# Reading a minibinder interface on a probable maltose O-acetyltransferase

The target was a probable maltose O-acetyltransferase from Alteromonadales: MSGISTFCGRVGGQTTPTLTIGDNVDIGWQNAFSVGRTITLEDDVRLAGRVFLAGFPGHPIDCERRAQGQSDDENQIGDIIIKRGAWLGTGVTVLGGVTIGEGAIIGAGSVVTKNIPAFSIAAGNPAKVVKYIKES

The starting design was a 72-residue minibinder: MRITIEFPPDSDTSVFVELVRDEDGDDALRMTVIFNGTPSSVVTIDITKDANVEFPGPDLDDDRPLRVRIED

Folding the sequences together gives this model.
């Protein structure tokens, strides 16, 4: 882990927000994780600087409930799993409910809204698979 | 080193984590825990490997602790 990172637990739920970080994980500077239910970084994961893992949004979709300061809805909460050996570039954002597959590479500045297959390269907002890494 | 952080449920809790070196040159995690409230509570501790640390929750509520486990 390099530099300072910030981890916040969800307000408003009954669950215990849980962050699990595996062995040999490198987390770059100014990472932020919003832990809704679970965020899991498996072994050998590399996160560059300013990665944001958004497991909860903090506000409900209904604008009147949001104006009243109510918490987000349970169906807005999603687990985030970053599988073994994945590499997330600088400034990547990952939304709740997303699994980044083993050995996947996410291009800098991407916003990942859907699962990314193992051993692939994805980029963009929303991120799309642009290439598969040869697997032997 | 494996790390597990269990946040208090229904609590405005932030954890700031920094990797530091102790006097022997070994890695340690400096954790600053903020339980936001009136007043907010702030605790800072350096944690080495093979540790189980439990912080009382918001308003010193032992039923809603923040738990940190570090293991090899």
């Amino acid at each position: 882990m390099s530099g300072i990172s910030t981890f916040c637990g969800r307000v408003g739920g009954q669950t215990t927000p849980t962050l699990t970080i595996g062995d040999n994980v490198d987390i770059g500077w100014q990472n932020a994780f919003s832990v809704g239910r679970t965020i899991t970084l498996e072994d050998d994961v590399r996160l560059a600087g300013r990665v944001f893992l958004a497991g909860f949004p903090g506000h409900p979709i209904d604008c009147e409930r949001r104006a009243q300061g109510q918490s987000d809805d349970e169906n807005q909460i999603g687990d985030i799993i970053i599988k073994r050996g994945a590499w997330l570039g600088t400034g990547v954002t990952v939304l709740g409910g997303v699994t980044i597959g083993e050995g996947a590479i996410i291009g800098a500045g991407s916003v990942v809204t859907k699962n990314i297959p193992a051993f692939s390269i994805a980029a963009g907002n929303p991120a799309k698979v642009v290439k598969y890494i040869k697997e032997s | 080193m494996r790390i597990t952080i269990e946040f208090p449920p229904d609590s405005d809790t932030s954890v700031f984590v920094e990797l530091v070196r102790d006097e022997d040159g070994d890695d340690a995690l400096r954790m600053t825990v903020i339980f936001n409230g009136t007043p907010s509570s702030v605790v800072t501790i350096d944690i080495t490997k093979d540790a189980n640390v439990e912080f009382p929750g918001p308003d010193l509520d032992d039923d809603r602790p923040l738990r940190v486990r570090i293991e090899d």

The site lay mainly along two strands near the target's N-terminus. The binder's first strand made backbone hydrogen bonds with target Leu19 and Ile21, and its second with target Ser5, Phe7 and Gly9. The loop between the binder strands reached target Val11, Pro17 and Val35.

All structures here, and every gain, loss or tie, were computed rather than measured. Each mutant carried one or more swaps in the binder and was compared with the template, the best design up to that point.

## 1. Val15Phe

Binder Val15, on the second strand, shared a backbone hydrogen bond with target Phe7. With phenylalanine there, predicted affinity decreased.

The bond survived, the new ring rested against target Phe7, and binder Ser14 met target Cys8. However, binder Ile5 lost contact with target Phe7, as did binder Phe16 with target Thr6. The larger side chain may have gained its contact at its neighbors' expense.

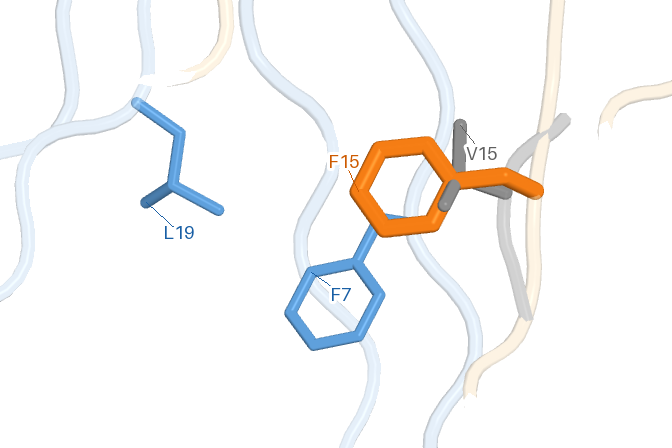
Val15Phe, with the old side chain in gray, the new one in orange, and target Phe7 and Leu19 in blue. Each close-up shows one of several predicted models, with close polar atoms joined by dashes; the discussion ignores those that don't recur across predictions.

## 2. Ile5Thr

On the first strand, binder Ile5 lay against target Phe7 and Leu19 and paired with the latter's backbone. The mutant came out far behind in the prediction.

No reliable binding arrangement emerged. Threonine keeps isoleucine's strand-friendly branching but is smaller and polar, so it probably covered this hydrophobic patch poorly.

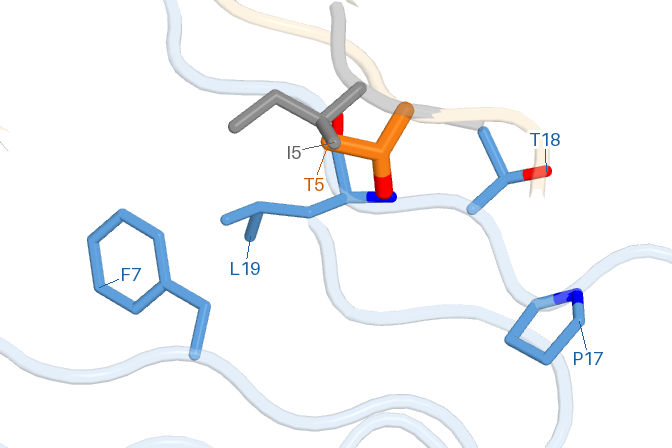
Ile5Thr, overlaid on the template's pose, with target Phe7, Pro17, Thr18 and Leu19.

## 3. Asp10Gly

Binder Asp10, in the loop, hydrogen-bonded to the backbone of target Gly12. The swap left predicted affinity essentially unchanged, and the template was kept.

Glycine made a backbone hydrogen bond with target Val11 instead, so one bond may have compensated for the other.

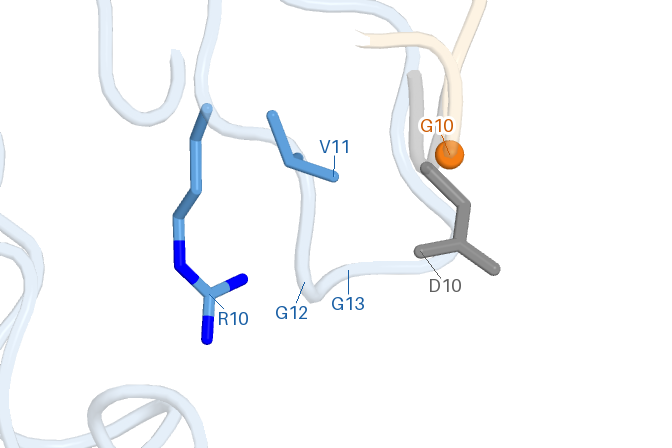
Asp10Gly beside target Arg10, Val11, Gly12 and Gly13.

## 4. Phe7Arg

The binder's own Phe7, in the loop, nestled among target Phe7, Cys8, Gly9, Pro17 and Val35, with a backbone hydrogen bond to that proline. Arginine was strongly disfavored by the calculation.

The mutant could not be placed with confidence. This largely nonpolar pocket presumably offered little to repay stripping water from a charged group.

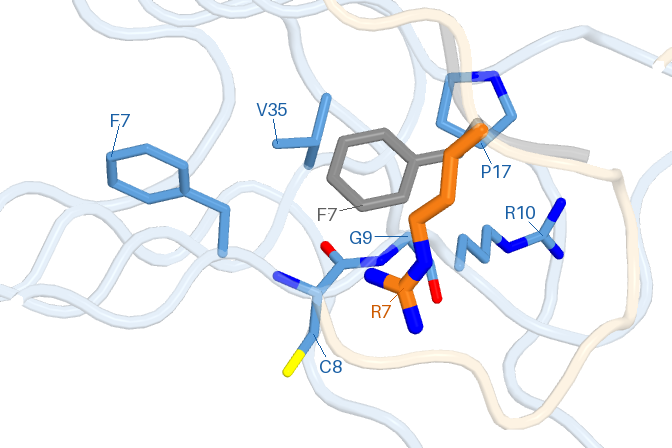
Phe7Arg, overlaid on the template's pose, among target Phe7, Cys8, Pro17 and Val35.

## 5. Leu19Glu

Binder Leu19, on the second strand, touched target Met1. Predicted affinity increased, and Leu19Glu entered the template.

Glutamate kept that contact and added a hydrogen bond to the backbone of target Met1. Its methylene groups can pack while its carboxylate accepts a hydrogen bond, a combination that likely suited the end of the target chain.

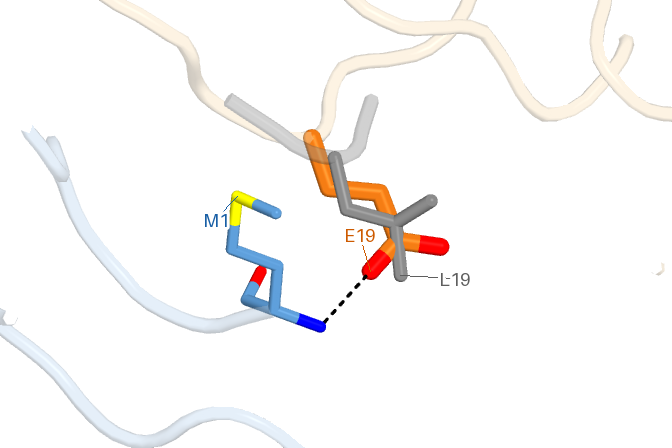
Leu19Glu next to target Met1.

## 6. Met1Arg

Binder Met1 used its backbone to hydrogen-bond with target Asp23. The arginine mutant was a poorer predicted binder.

The same bond remained, so the contacts did not explain the loss. Placing a positive residue near an aspartate produced no new salt bridge.

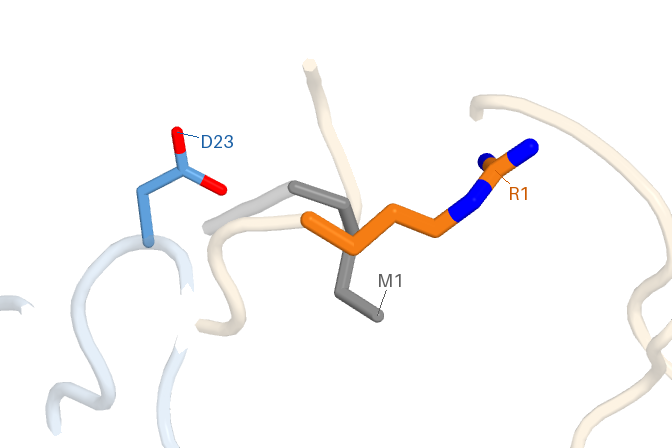
Met1Arg next to target Asp23.

## 7. Phe7Lys

This swap put lysine in place of the binder ring seated among target Phe7, Pro17 and Val35. Predicted affinity decreased sharply.

The bound arrangement became uncertain. Like arginine, lysine probably combined the loss of aromatic packing with the cost of burying a charge.

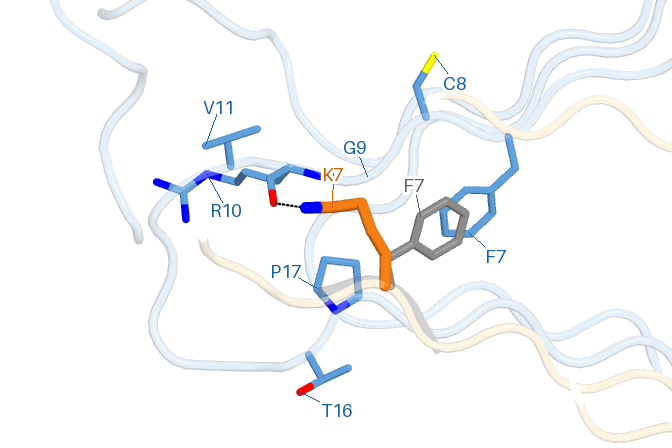
Phe7Lys with target Phe7, Cys8, Gly9 and Pro17.

## 8. Phe7Val + Val15Met

Binder Phe7 occupied the pocket by target Pro17, while binder Val15 paired with the backbone of target Phe7. The double mutant was a much poorer predicted binder.

It had no dependable pose. Valine is nonpolar but may have been too small to replace the ring, although the methionine could also have contributed.

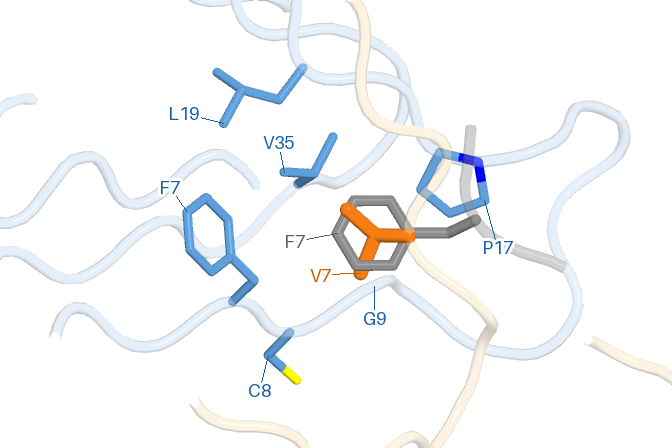
Phe7Val with target Phe7, Pro17, Leu19 and Val35.

## 9. Phe7Gln + Glu18Leu

Here the binder's pocket-filling Phe7 changed together with its second-strand Glu18, which leaned on target Ile4. The calculation heavily disfavored the pair.

No trustworthy complex resulted. A polar amide in place of the ring fitted the pattern of the earlier losses at this position, but the leucine's share could not be separated.

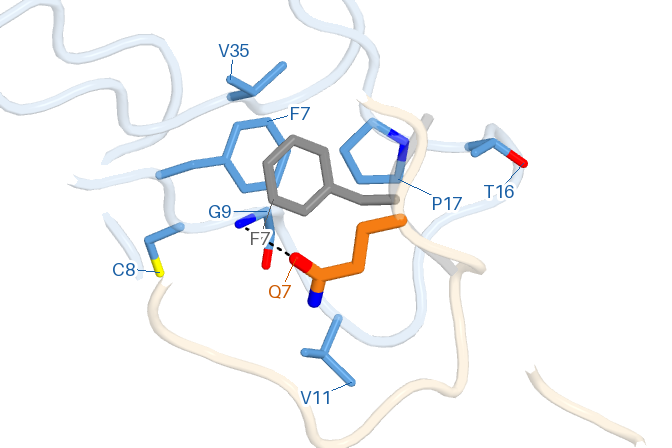
Phe7Gln with target Phe7, Cys8, Pro17 and Val35.

## 10. Pro9Tyr + Glu18Leu

In the template, binder loop residue Pro9 contacted target Gln14, and binder Glu18 contacted target Ile4. In the prediction, this mutant fell far behind.

Its position on the target was unresolved. Removing proline may have loosened the loop carrying binder Phe7. Glu18Leu had now appeared in two large losses, but never alone.

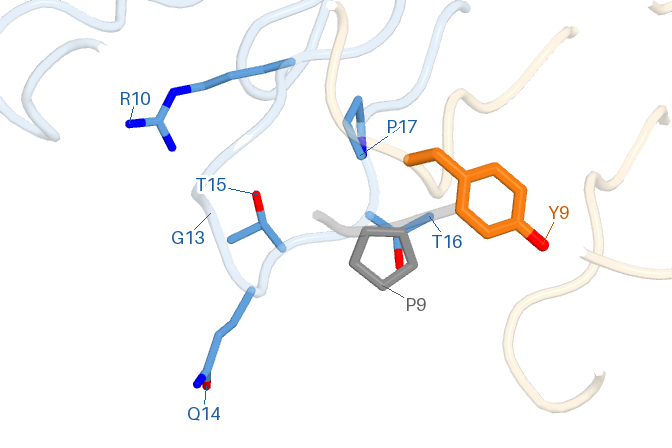
Pro9Tyr, overlaid on the template's pose, near target Gln14, Thr15, Thr16 and Pro17.

## 11. Asp12Trp + Thr13Tyr

Binder Asp12 touched target Val11 from the loop, and binder Thr13 began the second strand by pairing with target Gly9. A large decrease in predicted affinity followed.

The model gave no credible contacts to inspect. Two bulky aromatics may have crowded the junction of loop and strand.

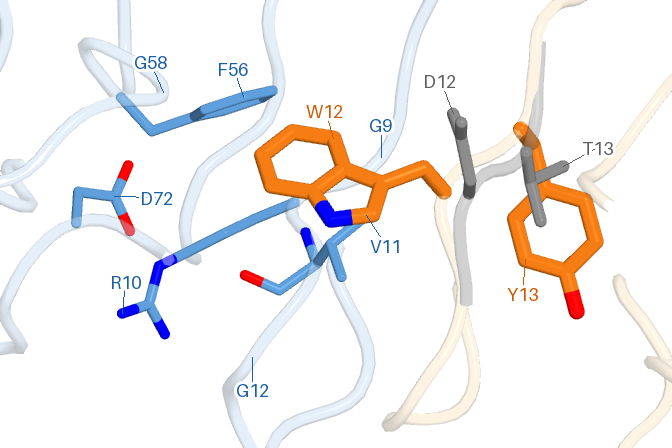
Asp12Trp + Thr13Tyr, overlaid on the template's pose, near target Gly9, Arg10, Val11 and Phe56.

## 12. Val17Ala + Asp72Asn

Binder Val17, on the second strand, touched target Met1 and Phe7 and paired with target Ser5. The binder's terminal Asp72 had no lasting target contact. The mutant came out ahead in the prediction, and both swaps joined Leu19Glu in the template.

Alanine kept valine's partners, and new packing appeared nearby: binder Val15 with target Phe7, binder Glu18 with target Gly3, and binder Leu29 with target Met1. A smaller side chain may have let the strand settle closer, though an effect of removing the aspartate's charge could not be excluded.

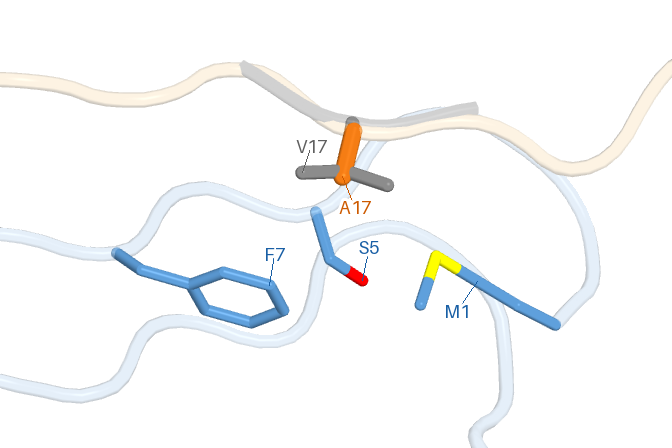
Val17Ala with target Met1, Ser5 and Phe7.

## 13. Arg2Phe + Thr4Leu

On the first strand, binder Arg2 lay against target Gly22 and formed a salt bridge with target Asp43. Binder Thr4 only grazed target Thr18, Leu19 and Thr20. Together the swaps made a far poorer predicted binder.

No convincing placement was found. Phenylalanine cannot form a salt bridge, a plausible cause, but the leucine's effect was not isolated.

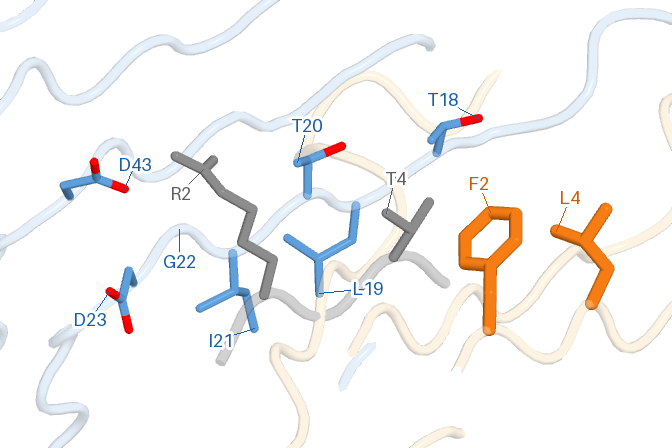
Arg2Phe + Thr4Leu, overlaid on the template's pose, with target Thr20, Gly22, Asp23 and Asp43.

## 14. Ile5Leu + Ala17Asn

Binder Ile5 covered target Phe7 and Leu19, while binder Ala17 met target Met1 and Phe7. This combination was strongly disfavored by the calculation.

The binding mode was left in doubt. Both swaps altered neighbors of the same target ring: leucine may have had the wrong shape, asparagine may have been too large or polar, or both.

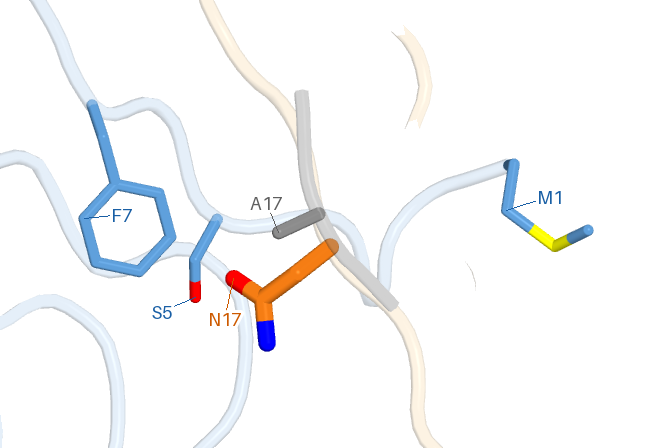
Ala17Asn with target Met1, Ser5 and Phe7.

## 15. Ile3Tyr + Pro8Val

Binder Ile3, on the first strand, paired with the backbone of target Ile21, and binder Pro8 brushed target Pro17 from the loop. Predicted affinity decreased steeply.

The complex could not be modelled reliably. Tyrosine's bulk might have disturbed the strand pairing, or losing proline might have made the loop too flexible.

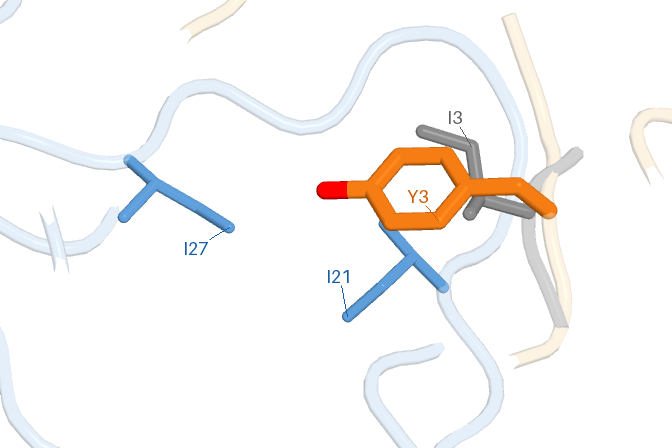
Ile3Tyr with target Ile21 and Ile27.

## 16. Glu6Gln + Phe16Gln

Binder Glu6, on the first strand, touched target Thr16, and binder Phe16, on the second, lay across target Ile4 and Thr6. The calculation favored the mutant, which became the template.

Binder Gln6 still touched target Thr16, while binder Gln16 kept target Ile4 but lost Thr6. These contacts did not account for the gain, and neither swap could be credited alone.

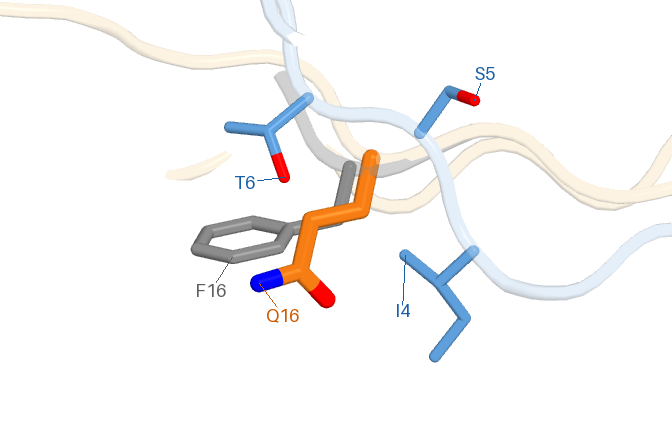
Phe16Gln with target Ile4, Ser5 and Thr6.

## The resulting design

The best design was mutant 16, carrying Glu6Gln + Phe16Gln + Val17Ala + Leu19Glu + Asp72Asn. It came out far ahead of the start in the prediction, with a confidently modelled interface.

Its sequence was: MRITIQFPPDSDTSVQAEEVRDEDGDDALRMTVIFNGTPSSVVTIDITKDANVEFPGPDLDDDRPLRVRIEN

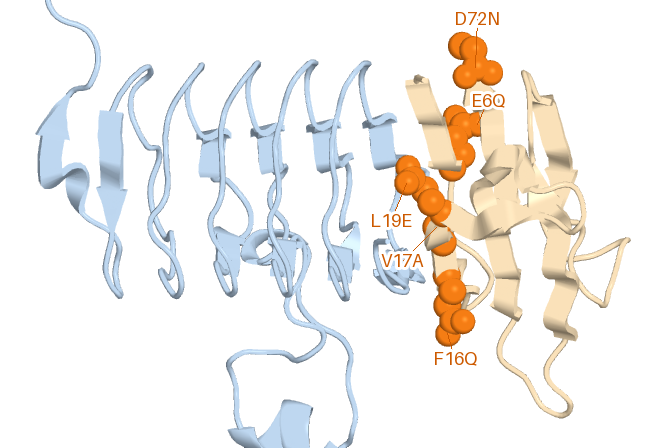
The whole final complex, with the target in pale blue, the binder in pale orange, and side chains that differ from the start as orange spheres.

## What this target wants from a binder

The predictions favored two binder strands paired with the target's backbone, with closely fitted nonpolar side chains around target Phe7. In the binder, that meant an aromatic Phe7 in the pocket by target Pro17 and Val35, a branched hydrophobic Ile5, and valine rather than phenylalanine at position 15. A small Ala17 was favored as part of a pair.

Toward the edges, the predictions favored polar binder residues. Glutamate outperformed leucine at position 19 beside target Met1, although only its packing persisted in the final model. Glutamines were favored jointly at positions 6 and 16. Binder Arg2 supplied a positive charge, bridging to target Asp43 earlier and to target Asp23 at the end.

The clearest things to avoid in the binder were a positive charge at position 7 and a small polar residue at position 5, followed by phenylalanine at 15 and arginine at 1. Mutants that replaced the loop prolines or put aromatics at positions 2, 3, 12 and 13 were also strongly disfavored, though that evidence came only from paired swaps.